# Mutating a minibinder against peptidoglycan-associated lipoprotein

The target is peptidoglycan-associated lipoprotein from Pseudomonadota, which helps tether the outer membrane to the cell wall. Its binding site combines a helical face with neighbouring strands and loops, and mixes hydrophobic and charged side chains.

Target sequence: MRNALVLAALAASLLAACSSQPPAPEQKPAPVAAPQPAAQPMPVTQDDPNALTIANLKNPKSILSKREVFFDYDQYVVKPEFKALIEAHARFLAANPTMKMLIQGNADERGSREYNLALGQKRAEAVKKALLLLGGREDQVEAVSLGEEKPRCTSHDEDCWYQNRRDDILYSGEY

Starting minibinder, 76 residues: GLFDELLAAVRDERAREYVRQAREDLEGNPNFSPIAREIKVFQVKLLLRDAVEEAGDEAVSEERYEELMAALDELA

This is the structural model for those sequences.
């Protein structure tokens, strides 16, 4: 027997003071979690690197200063090691609704220009899709491809090719 | 129109896929940002150039090529 339709019990737990006080539009005080009375020591020397602030985009101690997603050869699958990075940027976008992000997809030199343009686009779109699933809005994120046309390095070796197999995350004002 | 001609000239299927997506971004999305427009236009121009280098007049005539390049610049 489910009397789970007795929703009044849930509402009553939220409204402790209605009968003894003049009605207020929202009597339930601040968030259900009570305000913590503990005095927090003021940080002596630095901002919170976990805060979702624009300053942390340039703070080396913050994950938000990391702007690169790397890929295996011929792949556009986001590897598990970048999921925390992408989640942090998605939370940043959700907390900062006026911020815009450009994702630039890149490929190393191996293959045709046409192939690498398409691969770079798929890489940028894979990260964009992940951001949108995690709370970013469509109007905040654009995905473009540079293909192989703007390499970070030009050596013909794996150290260089790895650096070119990447997406770069850029925010408004940085491009 | 412009993109129909581009798709007639560009033969590589991956390049054609990029041109189709660029059409949606450049013609179908009025909020597509200026920098993203410039990047898309630049890449489509490279694809057209490559198609003409590969196929010559069978892709487009030289006069029409210059007209298409100018039309693409107007989208940026």
């Amino acid at each position: 027997m489910r009397n789970a339709l007795v929703l009044a019990a849930l509402a009553a737990s939220l409204l402790a003071a209605c009968s003894s006080q003049p009605p207020a539009p929202e009597q339930k005080p601040a968030p259900v979690a009570a305000p913590q009375p503990a005095a927090q020591p003021m940080p002596v020397t630095q901002d919170d690197p976990n805060a979702l602030t624009i300053a942390n985009l340039k703070n080396p101690k913050s994950i938000l200063s990391k702007r690169e997603v790397f890929f295996d050869y011929d792949q556009y699958v986001v590897k598990p090691e970048f999921k925390a990075l992408i989640e942090a940027h998605a939370r940043f976008l959700a907390a900062n609704p006026t911020m815009k992000m450009l994702i630039q997809g890149n490929a190393d030199e191996r293959g045709s220009r046409e192939y690498n343009l398409a691969l770079g686009q798929k890489r940028a779109e894979a990260v964009k899709k992940a951001l949108l699933l995690l709370g970013g809005r469509e109007d905040q994120v654009e995905a473009v491809s540079l293909g192989e046309e703007k390499p970070r390095c030009t050596s013909h070796d794996e150290d260089c090719w790895y650096q070119n197999r990447r997406d770069d995350i850029l925010y408004s004002g940085e491009y | 129109g412009l993109f129909d001609e581009l798709l007639a000239a560009v033969r590589d299927e991956r390049a054609r896929e990029y041109v189709r997506q660029a059409r949606e971004d450049l013609e179908g999305n009025p909020n597509f940002s200026p920098i993203a427009r410039e990047i898309k236009v630049f890449q489509v121009k490279l694809l057209l150039r490559d198609a003409v280098e590969e196929a010559g007049d069978e892709a487009v005539s030289e006069e029409r090529y210059e007209e298409l390049m100018a039309a693409l610049d107007e989208l940026a």

Binder helix 2 lies along the target helix bearing Glu114, Leu117 and Gln121, while binder helix 3 reaches from that helix to target Val144 and Glu149. All structures and changes in binding described here are computed, not measured. Each candidate is made from, and compared with, the best design so far, called the parent sequence.

## R14A+L46R

Should R14A+L46R be adopted, the target is predicted to be held far more tightly. In binder helix 2, Arg14 rests against target Tyr115 and Ala118, whereas the smaller Ala14 meets Glu114 and Tyr115. In helix 3, Leu46 touches target Arg113 and Glu149. Its replacement, Arg46, forms a salt bridge with Glu149, although it lies near the positive Arg113.

Binder Arg49 no longer sits close to target Arg113, and binder Asp50 loses its salt bridge to that residue. The new charge pair plausibly helps, but the two mutations cannot be credited separately. Both enter the parent sequence.

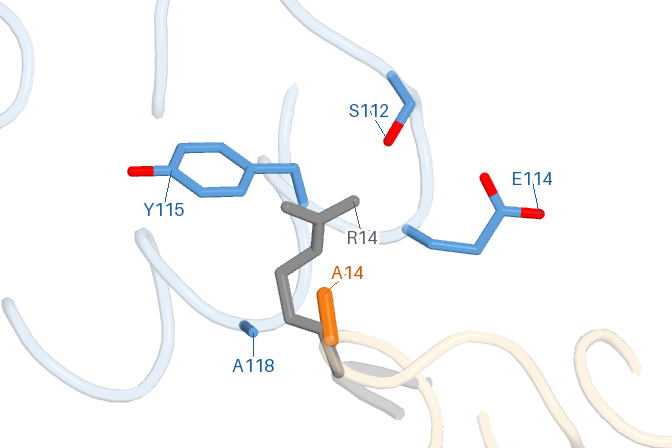
R14A is shown with the old side chain in gray, the new one in orange, and target residues including Glu114, Tyr115 and Ala118 in blue. In every panel, a dashed line is a polar contact in that particular model; the description keeps to bonds found in a majority of the models.

## D25E+I35V

After D25E+I35V, the binder is predicted to bind more loosely. Asp25 in helix 2 only grazes target Ala143, while the longer Glu25 brings negative charge near target Glu125. In helix 3, Val35 keeps the contact that Ile35 makes with target Tyr175, but offers less hydrophobic surface. Either repulsion or reduced packing could be responsible, and the parent sequence stays unchanged.

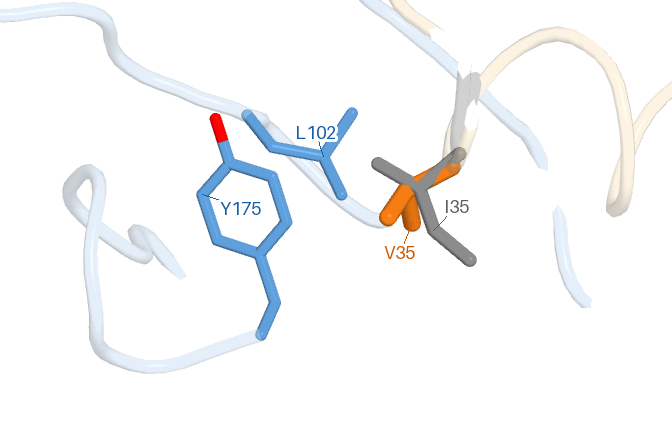
I35V is shown beside target Leu102 and Tyr175.

## D12N

For D12N, predicted affinity improves over the parent sequence. Asp12, in a binder loop, presses against target Glu114, placing two negative charges together. Asn12 keeps the contact with a neutral side chain of similar size. Relief of repulsion is a reasonable explanation, though the binder also shifts on the target. D12N is carried forward.

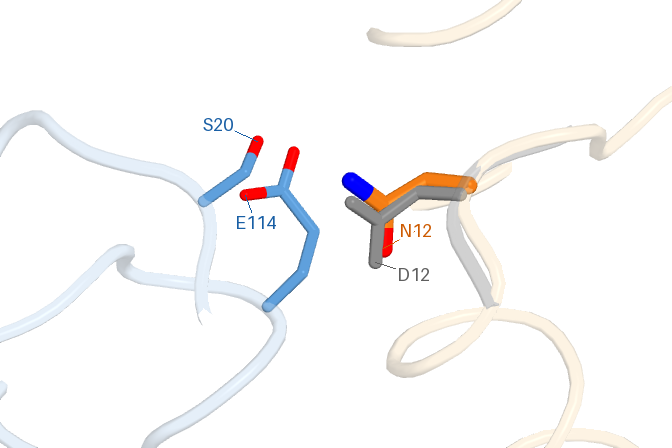
D12N is shown near target Ser20 and Glu114, with the old binder superimposed on the new pose.

## N12H+I39F

The N12H+I39F mutations severely compromise predicted affinity. In the parent sequence, loop residue Asn12 touches target Glu114, and Ile39 in helix 3 sits against target Val144. Both replacements introduce bulkier rings that may crowd these sites. The candidate cannot be placed reliably on the target, so its contacts are unknown and neither mutation can be singled out. Both are dropped.

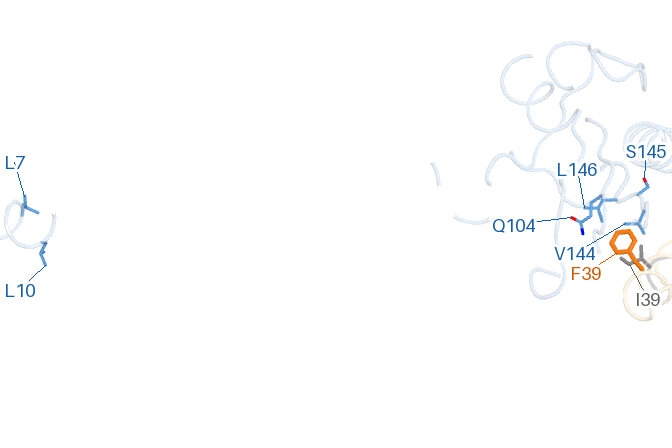
I39F is shown with target residues including Gln104, Val144, Ser145 and Leu146.

## E38R+R46L

Modelled binding after E38R+R46L deteriorates sharply. Both positions lie in binder helix 3. Residue 38 makes no lasting target contact as either glutamate or arginine. Leu46 gives up the salt bridge from Arg46 to target Glu149 and finds no consistent partner in return. That loss is the likelier cause, although an effect of the charge reversal at position 38 cannot be excluded. The parent sequence stands.

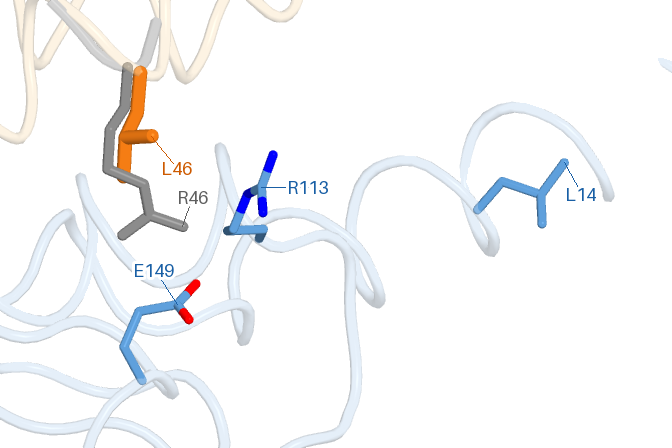
R46L is shown with target Leu14, Arg113 and Glu149.

## Y18L

Applied to the parent sequence, Y18L strongly disfavors predicted binding. Tyr18 in binder helix 2 lies against target Leu117 and Gln121, and with leucine there the model finds no dependable binding arrangement. Leucine is hydrophobic, but it lacks the reach, flat ring and hydroxyl of tyrosine, which suggests that hydrophobicity alone is insufficient here. Tyr18 is retained.

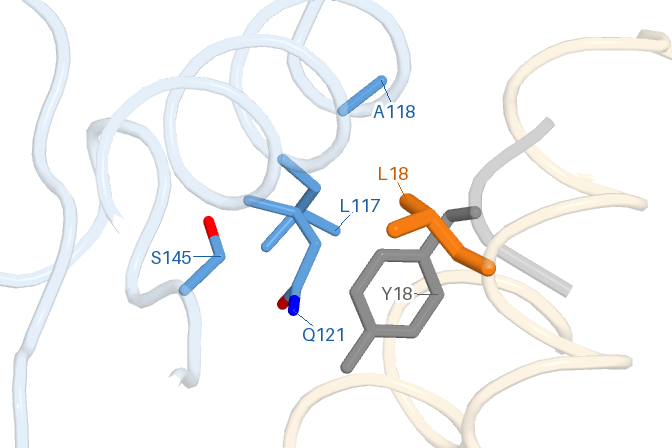
Y18L is shown facing target Leu117, Ala118, Gln121 and Ser145.

## A15H+E38S

Should A15H+E38S be adopted, the target is expected to be held far more weakly. Ala15 in binder helix 2 fits against target Glu114, whereas Glu38 in helix 3 has no regular partner on the target. Histidine may be too large for a space that suits a methyl group, but the modelled complex is too uncertain to confirm this. Neither mutation is kept.

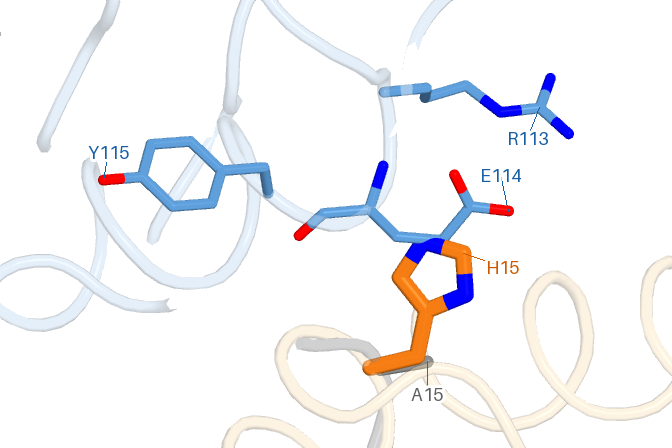
A15H is shown near target Arg113, Glu114 and Tyr115, with the candidate superimposed on the earlier design's pose.

## N12S+Y18F

After N12S+Y18F, the binder is predicted to bind about as before. In the binder loop, Ser12 forms a hydrogen bond to target Glu114, which Asn12 simply touches. Phe18 preserves the packing of tyrosine against target Leu117 and Gln121. A small neutral residue and an aromatic ring appear adequate at these respective positions, but with no clear gain the parent sequence remains.

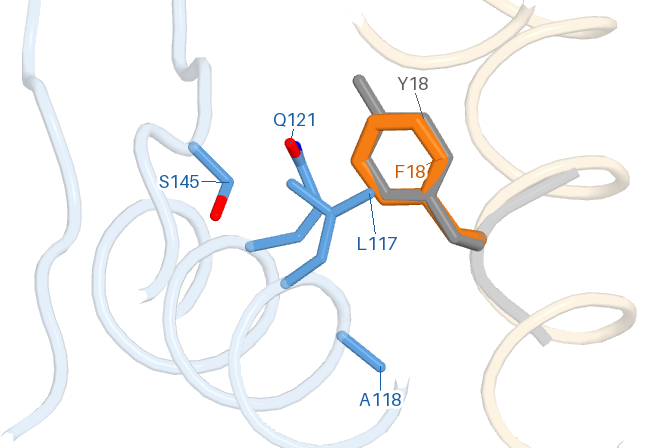
Y18F, from N12S+Y18F, is shown with target Leu117, Ala118, Gln121 and Ser145.

## Y18F

For Y18F alone, predicted affinity stays near that of the parent sequence. Phe18 again covers target Leu117 and Gln121. Set beside Y18L, this result implies that the ring matters and the hydroxyl is dispensable. This candidate does not replace the parent sequence.

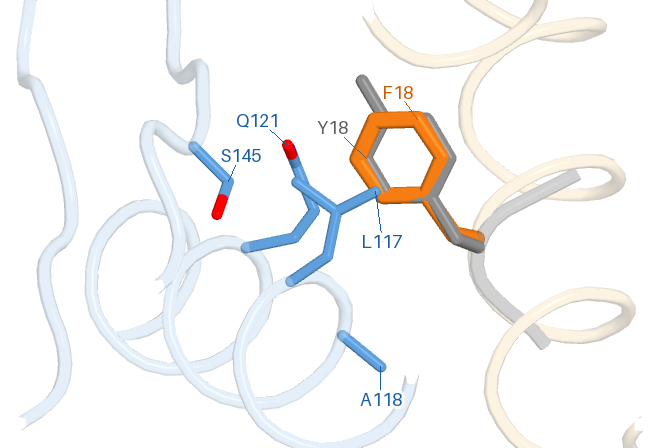
The single mutation Y18F is shown with target Leu117, Ala118, Gln121 and Ser145.

## N31V+E38Q

The N31V+E38Q mutations leave predicted affinity essentially intact. Binder loop residue Asn31 only brushes target Glu142, and Val31 makes no persistent contact. Neither Glu38 nor Gln38 engages the target, so there seems little to gain or lose from these mutations. They are not carried forward.

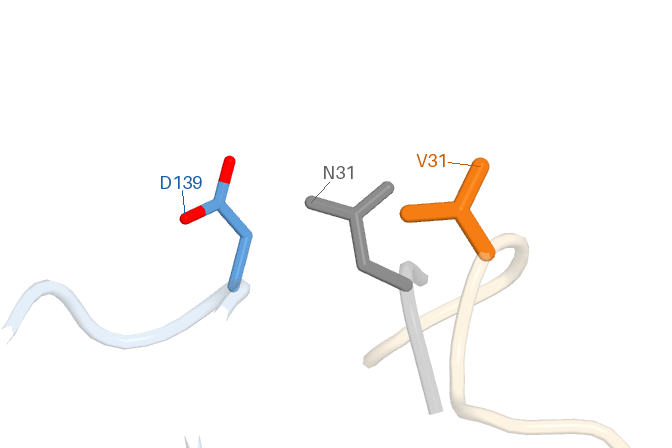
N31V is shown near target Asp139.

## A14E+R46L

Computed binding after A14E+R46L deteriorates greatly. Binder Ala14 touches target Glu114 and Tyr115, while Glu14 meets Tyr115 and Ala118. Leu46 still reaches target Glu149 but cannot form the salt bridge that arginine does. The binder shifts, and its Lys40 loses a hydrogen bond to the backbone of target Ala143.

Both candidates containing R46L fare badly, which supports a role for the salt bridge, though each carries a second mutation. The parent sequence is kept.

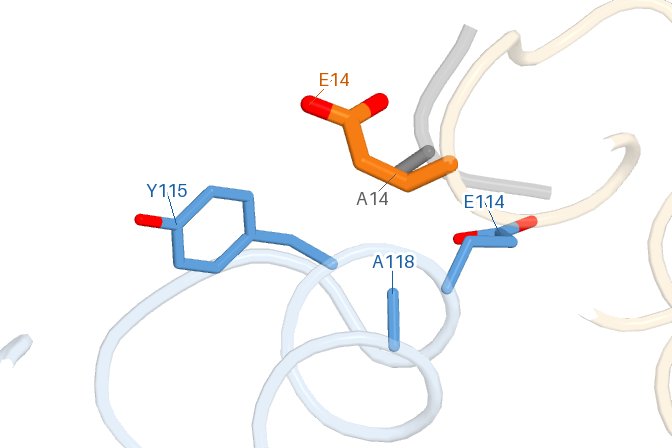
A14E is shown beside target Glu114, Tyr115 and Ala118.

## F32R+A36R

Applied to the parent sequence, F32R+A36R heavily disfavors modelled binding. Binder loop residue Phe32 rests on target Glu142, and Ala36 in helix 3 lightly contacts target Leu102, Glu142 and Val144. No trustworthy arrangement emerges for the candidate. Two long, charged side chains may fit poorly against these partly hydrophobic strands, even with a glutamate nearby. The pair is discarded.

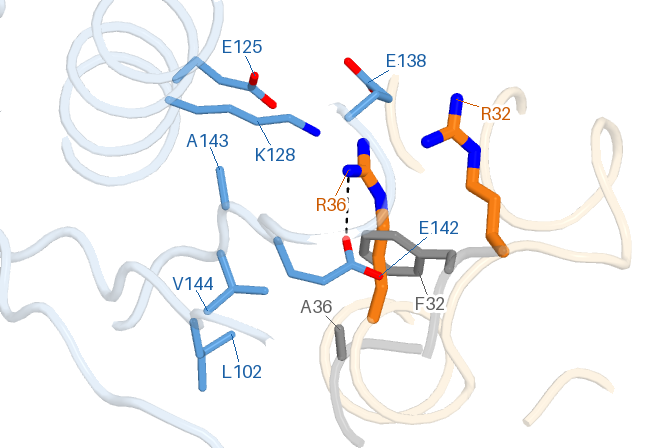
F32R+A36R is shown with target residues including Leu102, Glu142 and Val144.

## E38Y+F42M

Should E38Y+F42M be adopted, the target is expected to be held about equally tightly. Neither helix 3 position makes sustained target contact before or after mutation. Binder Gln43 gains a hydrogen bond to the backbone of target Ser145, without evident benefit. The parent sequence is unchanged.

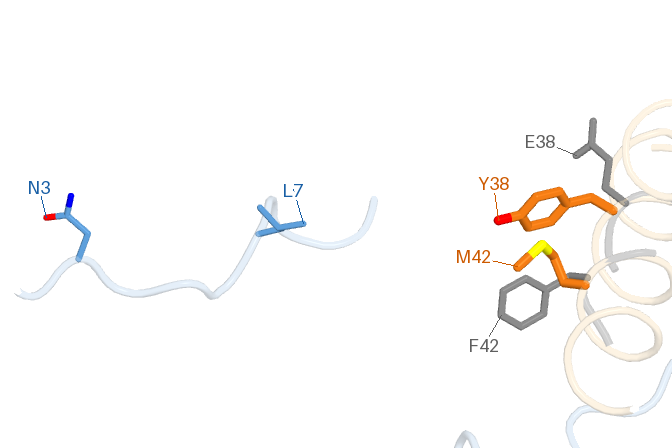
E38Y+F42M is shown with target Asn3 and Leu7.

## Y18F+F42R

After Y18F+F42R, the binder is predicted to bind more tightly. Phe18 maintains the packing against target Leu117 and Gln121. In helix 3, where Phe42 has no stable partner, Arg42 forms a salt bridge with target Glu149. Neighbouring binder Gln43 gains hydrogen bonds to target Glu149 and the Ser145 backbone.

Because Y18F alone is neutral in the same parent sequence, F42R probably supplies the gain. Unlike phenylalanine or methionine, arginine complements the acidic target loop. Both mutations are carried forward.

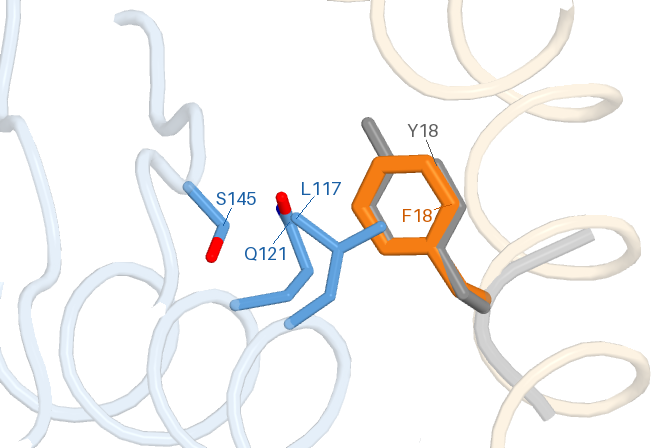
Y18F, from Y18F+F42R, is shown with target Leu117, Gln121 and Ser145.

## I39V+Q43Y

The I39V+Q43Y mutations greatly compromise predicted affinity. In binder helix 3, Ile39 contacts target Val144, while Gln43 lies against target Leu117 and hydrogen-bonds to Glu149 and the Ser145 backbone. Valine may loosen the packing, and a bulky tyrosine is unlikely to reproduce the bonds of the amide. The candidate's placement is too uncertain to distinguish these explanations, and it is set aside.

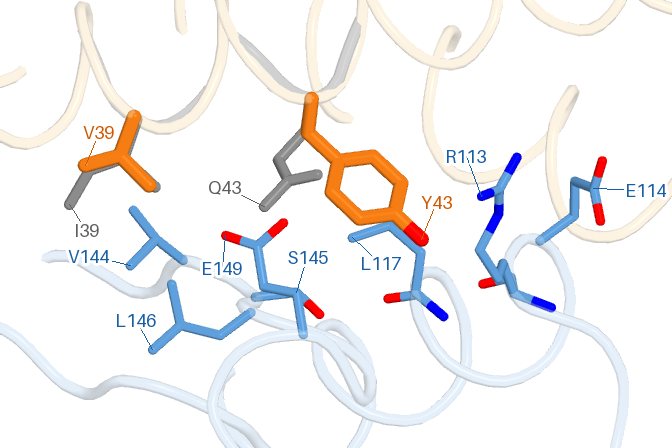
I39V+Q43Y is shown near target Leu117, Val144, Ser145 and Glu149, with the candidate superimposed on the earlier design's pose.

## The resulting design

The best design carries D12N+R14A+Y18F+F42R+L46R and is predicted to bind far better than the starting minibinder.

Final sequence: GLFDELLAAVRNEAAREFVRQAREDLEGNPNFSPIAREIKVRQVKRLLRDAVEEAGDEAVSEERYEELMAALDELA

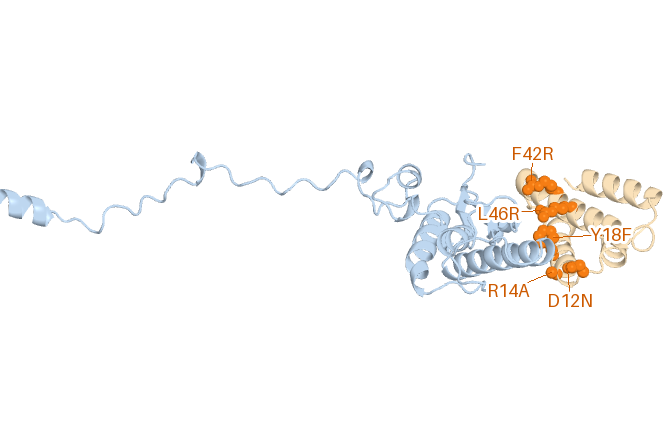
The final complex is shown with the target in pale blue, the binder in pale orange, and side chains that differ from the start as orange spheres.

## What this target wants from a binder

The predictions favor an aromatic ring at binder position 18, against target Leu117 and Gln121, and arginines at positions 42 and 46, paired with target Glu149. Near target Glu114, they favor compact, uncharged residues: asparagine or serine at position 12 and, on evidence from paired mutations, alanine at 14 and 15.

Along the target strands and adjoining loop, they support keeping binder Phe32, a small Ala36, hydrophobic Ile35 and Ile39, and hydrogen-bonding Gln43, although none is tested alone. They argue against placing acidic side chains beside target Glu114 or Glu125, removing the ring at position 18, and adding bulk where the binder already fits closely.